Interviewer: What is the target?

Designer: It is a plasmid stabilization protein from Sphingobacteriaceae, possibly just one domain of it. The site is a mostly helical surface with a short stretch of strand beside it.

Interviewer: The target sequence is: MEFEIIWTKKALTTFNDRIEYLQIHFNEKEIFHFTQRVSKTLNTIKYNPLIFRKSQILNNVYNGLIIKQVSVIYRVKDDSNLIELLAFIDNRQKPNKRLS

The starting nanobody is: QVQLVESGGGSVQAGGSLRLSCAASGKIGRIFGFGWFRQAPGKEREGVAALAWLMDETYYADSVKGRFTVSLDNAKNTVYLQMNSLKPEDTALYYCAATSRLTYALLEPEAMAYWGQGTQVTVSA

A model of the two together, with the target as the first chain:
């Protein structure tokens, strides 16, 4: 069963912020590698949305690993065959480093 | 930076077909979407068709839906516009464009960071 992926405003913003960071600090090979990994992860989520780690905090929310440093947080809406991308997050930097 | 080179323009009679190509080169790892735009004399540049491969989205202007198809060959970094059932109203200079930001505003010229020089399409009655 193929799910439809919807990008929230926060997912778009956080993705674009990550790309801008990469454009400033890294070369074309690393940017290309990152975007290819994003494509692969989104395709995996589309066909097997429950394969990644489930959030301990939010219902029907999962952490899709893209690269060691970056994950996409997404919500699965089974009833409508929808996947909402909520944000791209930096796995090395938590909003509160001592609380998780 | 990114260079975009259009080809495939020309003259055709109404009802005919043309296929435009746009080869992308340079720092193409920063491209997340492509658009085809057109500008007729004395008019504003308008979005015709676009795709964002990472979002798996395609968009078409209402005036071309069902007649035009945008596609991407990732291996060749080339975007195509297949134009069928052409009308005199489709006569314009056609531009390939690329965005460096992910967005749903794919047919807006303001979303595009890179532009080709254009290829002329002329459709005679």
């Amino acid at each position: 069963m193929e799910f439809e992926i919807i990008w929230t405003k926060k997912a778009l913003t956080t993705f674009n912020d990550r790309i801008e960071y990469l454009q400033i600090h890294f070369n074309e090979k690393e940017i290309f590698h990152f975007t290819q990994r994003v494509s692969k992860t989104l395709n995996t989520i589309k066909y097997n949305p429950l394969i990644f780690r489930k959030s301990q905090i939010l219902n029907n929310v999962y952490n899709g690993l893209i690269i060691k440093q970056v994950s996409v947080i997404y919500r699965v809406k089974d009833d409508s065959n929808l996947i909402e991308l909520l944000a791209f997050i930096d796995n090395r930097q938590k909003p509160n480093k001592r609380l998780s | 930076q990114v260079q975009l080179v259009e080809s495939g323009g020309g003259s055709v009679q109404a009802g005919g077909s043309l296929r435009l190509s746009c080869a992308a080169s340079g720092k193409i790892g920063r491209i997340f979407g492509f658009g085809w735009f057109r500008q007729a004399p004395g008019k504003e540049r308008e979005g015709v068709a676009a795709l964002a491969w990472l979002m798996d989205e395609t968009y078409y202007a209402d005036s071309v839906k069902g007649r035009f198809t945008v596609s991407l060959d990732n291996a060749k970094n080339t975007v195509y516009l297949q134009m069928n059932s052409l009308k005199p109203e489709d006569t314009a200079l056609y531009y390939c464009a690329a965005t460096s930001r992910l967005t749903y505003a794919l047919l807006e010229p303001e979303a595009m960071a890179y532009w080709g020089q254009g290829t002329q399409v002329t459709v005679s009655a």

How should we read the comparisons?

Designer: Every structure and every verdict on binding is computed, not measured. Each variant is compared with the reference, the best design so far. Numbering is sequential along each chain, rather than by an antibody scheme.

Interviewer: What do L54Y and D56E do together in the binder's CDR2?

Designer: This variant is predicted to bind far more weakly. L54 lies against target F15, V38 and S39, and D56 forms a salt bridge with target K46. The variant has no reliable pose. Tyrosine may be too bulky, but the edits' effects cannot be separated.

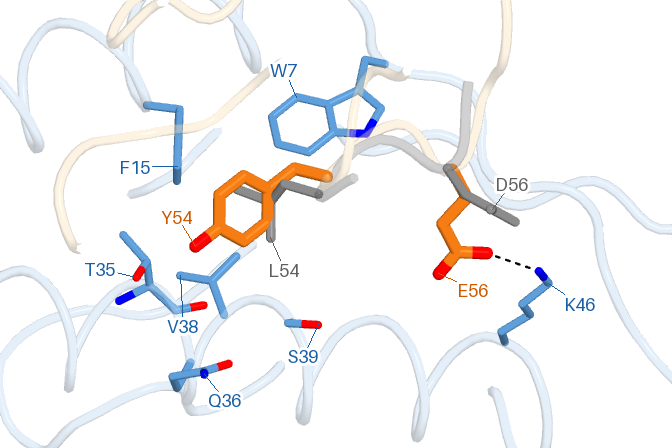
L54Y and D56E near target F15, V38, S39 and K46, with old side chains gray, new ones orange and target residues blue. Dashes in these pictures mark polar contacts in a single prediction; some don't hold up in repeat predictions, and the text doesn't count them.

Interviewer: And R30N with F32S, in CDR1?

Designer: They are expected to hurt badly, and again the pose is uncertain. Binder R30 touches target Q23 and pairs with E28, while binder F32 covers target F15, I19 and T35. Losing a charge and a hydrophobic ring together could explain it.

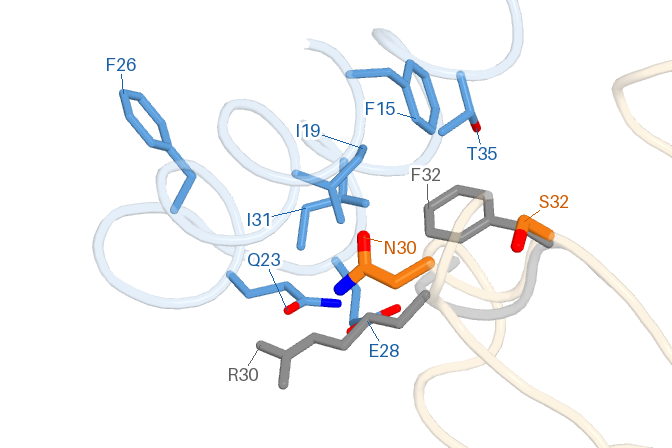
R30N and F32S, laid onto the earlier pose, with target F15, I19, Q23, E28 and T35.

Interviewer: What about S100R in CDR3?

Designer: It is expected to help, and this variant becomes the reference. Serine has no steady target contact, whereas arginine just reaches target Q23. Its length and hydrogen-bond donors may suit that polar spot, though so light a contact explains little.

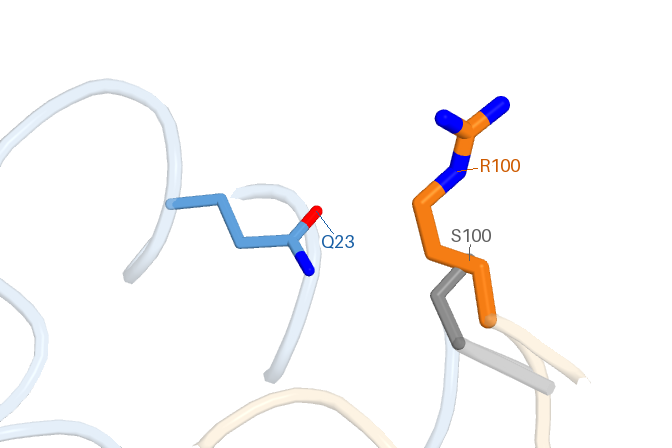
S100R beside target Q23.

Interviewer: How does R101N fare next door?

Designer: Predicted binding stays about level, so R101 remains. Either side chain rests against target N16, and binder R30 gains contacts with target I19, E20 and Q23. The charge at 101 seems dispensable.

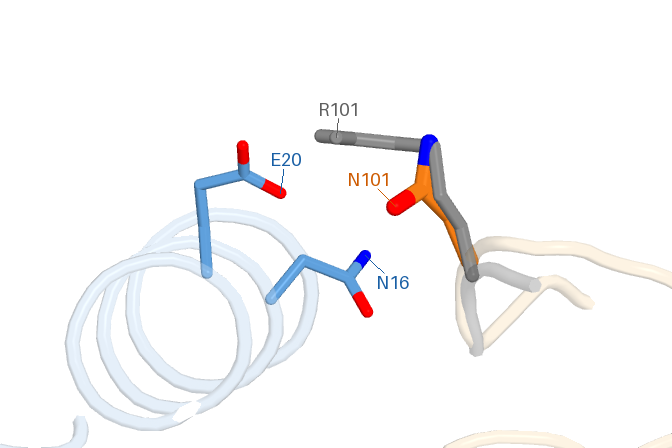
R101N with target N16 and E20.

Interviewer: What happens with D56I?

Designer: The variant is predicted to bind more weakly. The salt bridge to target K46 gives way to a glancing contact, and isoleucine offers nothing polar to the lysine's charged tip.

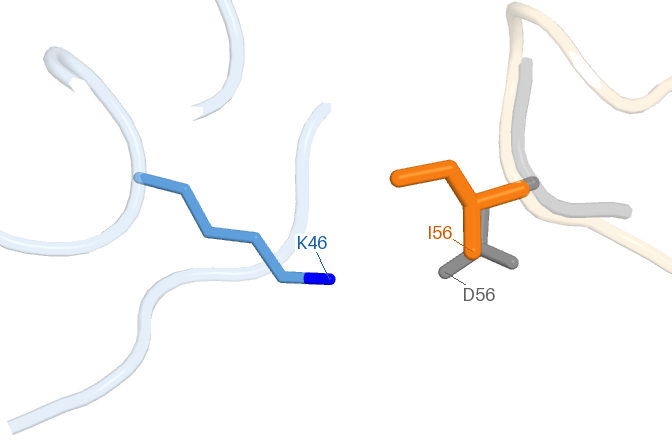
D56I beside target K46.

Interviewer: And T103N in CDR3?

Designer: That is expected to hurt. Both residues only graze target L12. Elsewhere, binder M55 gains contact with L12, but binder L54 loses target W7 and V38, so the effect may be indirect, through how the loops sit.

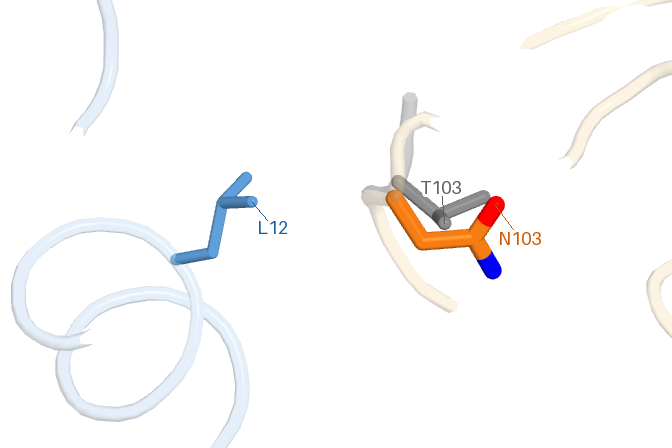
T103N beside target L12.

Interviewer: What does D56T do?

Designer: It makes little predicted difference, so D56 stays. Threonine also gives up the salt bridge and only brushes target K46. Since isoleucine fares worse, polarity may matter more here than the charge pair.

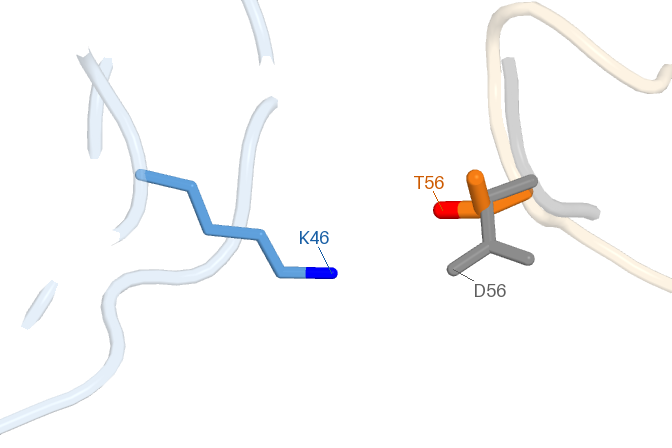
D56T beside target K46.

Interviewer: What about F32L with L102K?

Designer: Predicted binding is essentially unchanged, and the pair is not kept. Binder L32 retains target F15, I19 and T35. In CDR3, K102 keeps leucine's contacts with target W7, L12 and F15, plausibly through its long carbon chain, and the backbone hydrogen bond to N16. The edits could be harmless or could cancel.

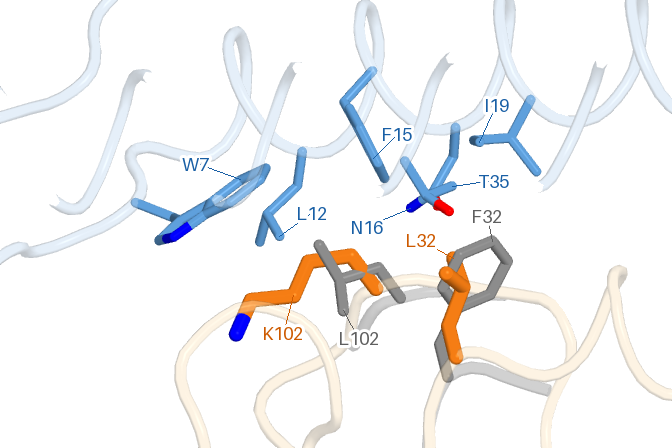
F32L and L102K with target W7, L12, F15, N16, I19 and T35.

Interviewer: How about R100G?

Designer: Weaker binding is predicted. The light contact with target Q23 disappears, and glycine only skims target I19. Like serine, it lacks reach, and it may also loosen the loop.

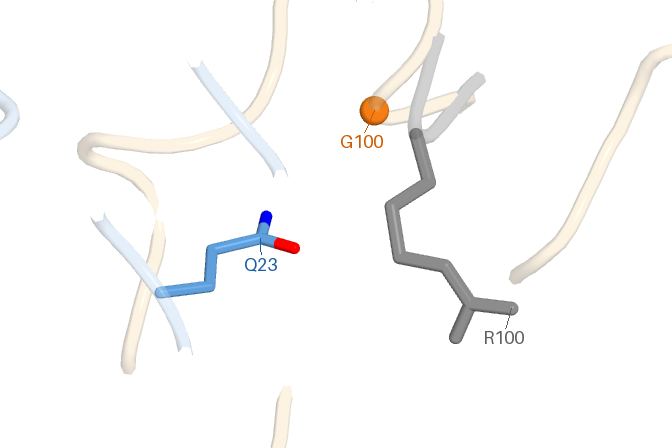
R100G near target Q23.

Interviewer: And F32R in the binder?

Designer: It is expected to hurt. Of phenylalanine's partners on the target, arginine keeps I19 but loses F15 and T35. A charged group probably suits this largely hydrophobic patch poorly.

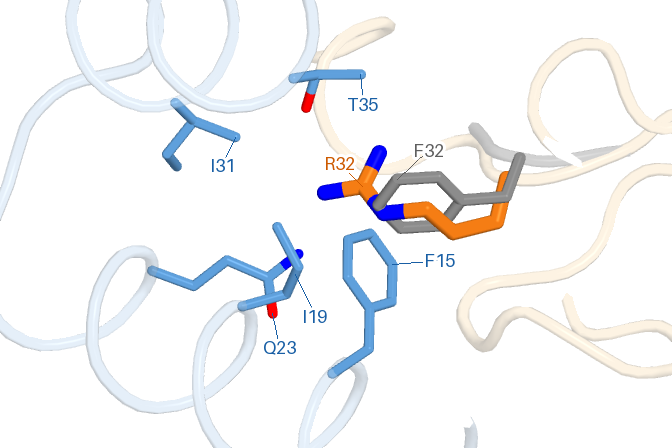
F32R with target F15, I19 and T35.

Interviewer: What does F32L do alone?

Designer: This variant is predicted to bind more tightly and becomes the reference. Leucine keeps target F15 and I19 and gives up T35, which binder L54 picks up. Binder R30 also gains a backbone hydrogen bond to target E28. A smaller hydrophobic side chain may let the loops settle better. By comparison, L102K seems to cancel this benefit in the earlier pair.

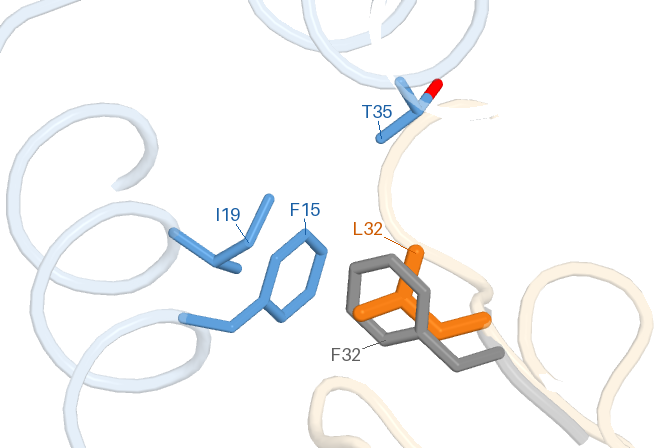
F32L with target F15, I19 and T35.

Interviewer: What about L102F?

Designer: It is expected to hurt a great deal. Phenylalanine keeps target W7, F15 and the backbone bond to N16, and even adds L12. But over in CDR1, G29 and R30 lose their hydrogen bonds to target E28, and R30 loses its salt bridge. The larger ring may shift the whole binder, so more local contact need not mean a better fit.

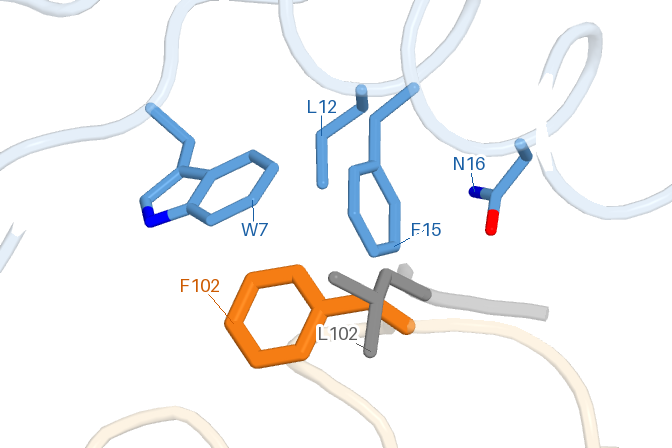
L102F with target W7, L12, F15 and N16.

Interviewer: And L54Q?

Designer: Far weaker binding is predicted, with no dependable pose. Leucine fits against target F15, T35, V38 and S39, where a polar amide is probably a poor substitute for a compact hydrophobic group.

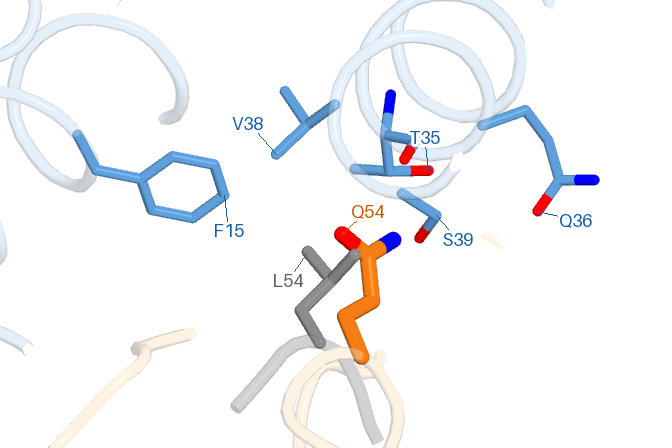
L54Q with target F15, T35, V38 and S39.

Interviewer: How does R30W compare?

Designer: The prediction hardly moves, so R30 stays. Arginine's salt bridge and backbone bond to target E28 are exchanged for tryptophan lying against target Q23, E28 and I31. That broad contact may make up for them.

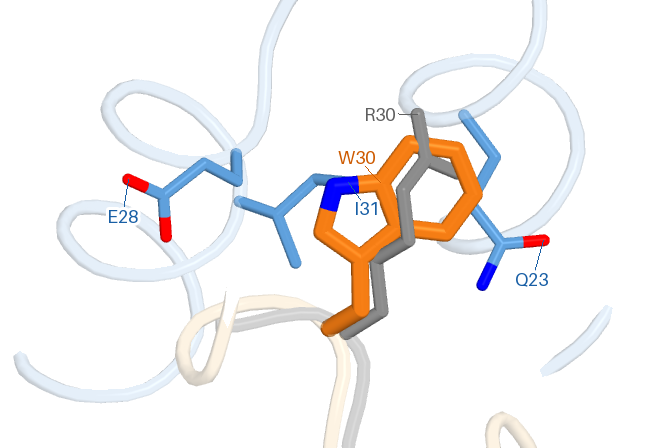
R30W with target Q23, E28 and I31.

Interviewer: What about tryptophan one position earlier, G29W?

Designer: It is expected neither to help nor to hurt, and is not kept. Glycine's backbone bond to target E28 is replaced by side-chain contact with target E28 and I31. Binder K27 loses its contact with E28 and R30 its bonds to it, so gains and losses may balance.

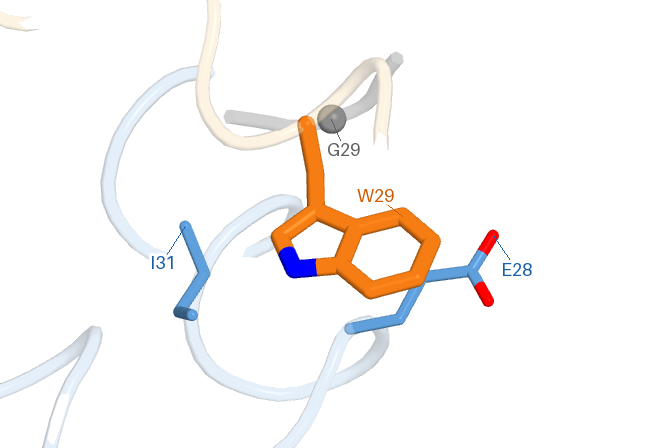
G29W with target E28 and I31.

Interviewer: And K27H, also in CDR1?

Designer: Predicted binding is much the same, so K27 remains. Histidine touches target E28 as lysine does. Binder R30 trades its bonds to E28 for hydrogen bonds to target Q23 and the F26 backbone, suggesting it has alternative partners.

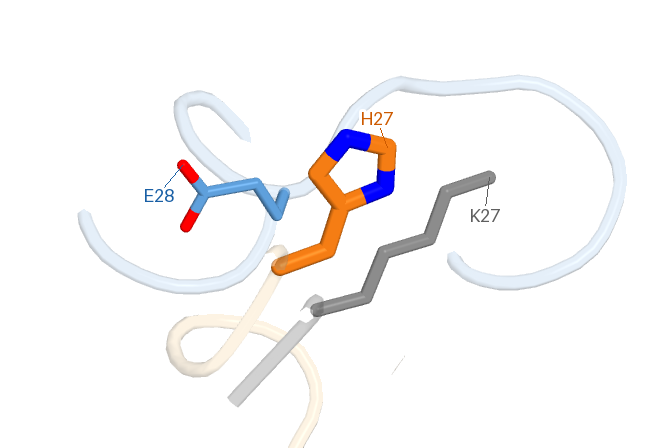
K27H beside target E28.

Interviewer: What does R100Y do?

Designer: It is expected to hurt. In the current reference, R100 hydrogen-bonds to target Q23 through both backbone and side chain. Tyrosine touches Q23 without either bond, and binder R30 loses its bonds to target E28. Size alone does not seem to replace arginine's flexible, polar reach.

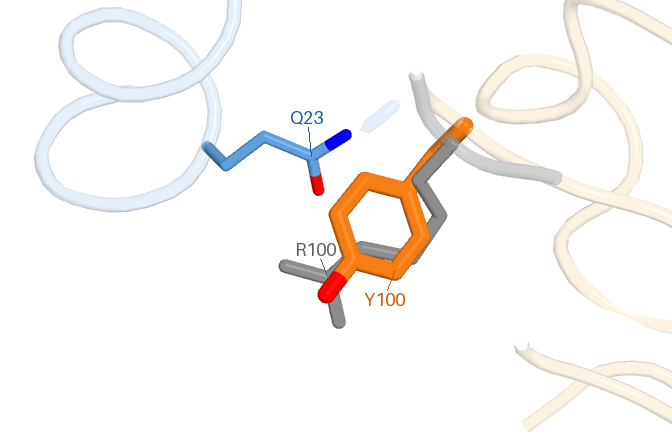
R100Y beside target Q23.

Interviewer: What about I28T with R30S in CDR1?

Designer: No real change is predicted, and the reference stands. Binder I28 only grazes target E28, whereas T28 makes a backbone hydrogen bond to it. S30 gives up the salt bridge and backbone bond to E28 and merely brushes target Q23 and I31. One edit may offset the other.

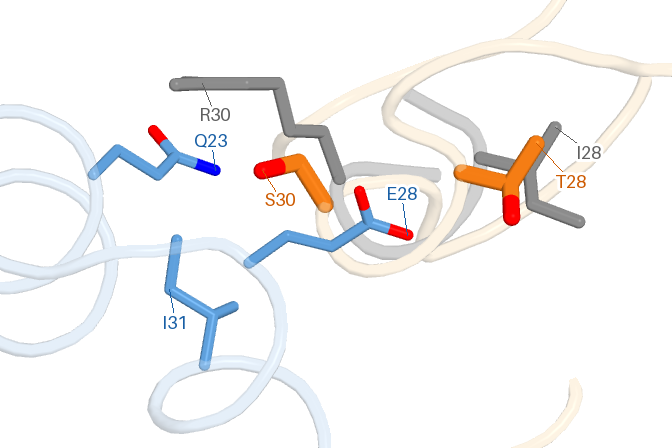
I28T and R30S with target Q23, E28 and I31.

Interviewer: And I28T with G29A?

Designer: Tighter binding is predicted, making this the reference. T28 again gains the backbone bond to target E28. A29 keeps glycine's bond to E28 and adds contact with the target's E28, I31 and F32. Binder R30 loses its backbone bond but keeps the salt bridge. Alanine's methyl may fill a small gap, though neither edit appears alone, so the credit belongs to the pair.

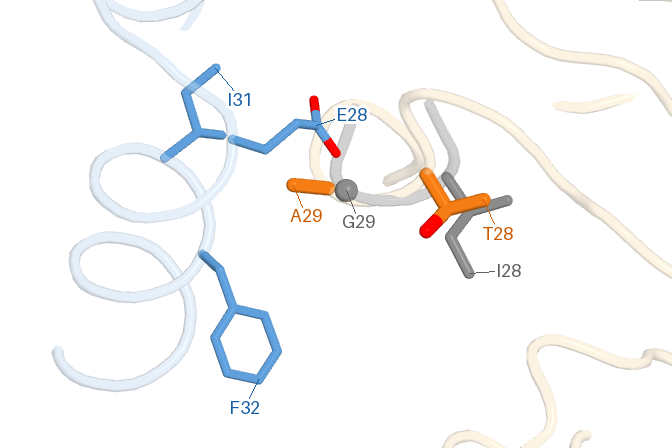
I28T and G29A with target E28, I31 and F32.

Interviewer: Which design is best overall?

Designer: The one carrying I28T, G29A, F32L and S100R. It is predicted to bind far more tightly than the start, with a confidently modelled interface.

Its sequence is: QVQLVESGGGSVQAGGSLRLSCAASGKTARILGFGWFRQAPGKEREGVAALAWLMDETYYADSVKGRFTVSLDNAKNTVYLQMNSLKPEDTALYYCAATRRLTYALLEPEAMAYWGQGTQVTVSA

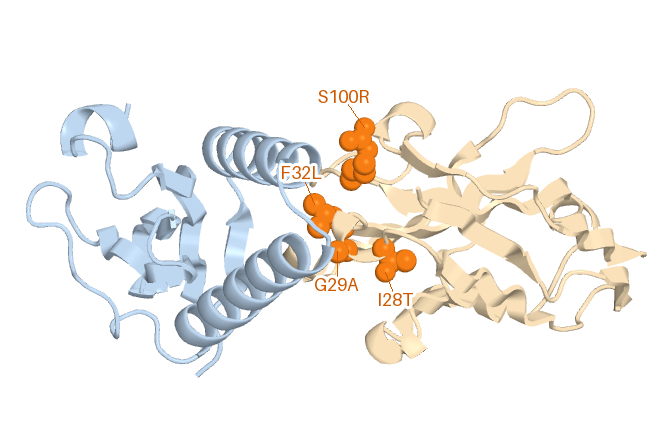
The final complex, with the target pale blue, the binder pale orange and side chains that differ from the start as orange spheres.

Interviewer: So what does this target want from a binder?

Designer: The predictions favor moderately sized hydrophobic side chains at the center. Binder L32, L54 and L102 surround target F15, while binder M55 and Y104, which no variant alters, cover target W7 and L12.

Around that center they favor polar contacts: binder T28 and A29 with backbone bonds to target E28, arginine at 100 reaching target Q23, and aspartate or threonine at 56 near target K46. Binder positions 27, 30 and 101 are more tolerant, and individual salt bridges appear replaceable.

They argue against arginine at binder position 32, glutamine at 54, isoleucine at 56, glycine or tyrosine at 100, phenylalanine at 102 and asparagine at 103. Above all, they favor keeping the central patch hydrophobic without crowding it.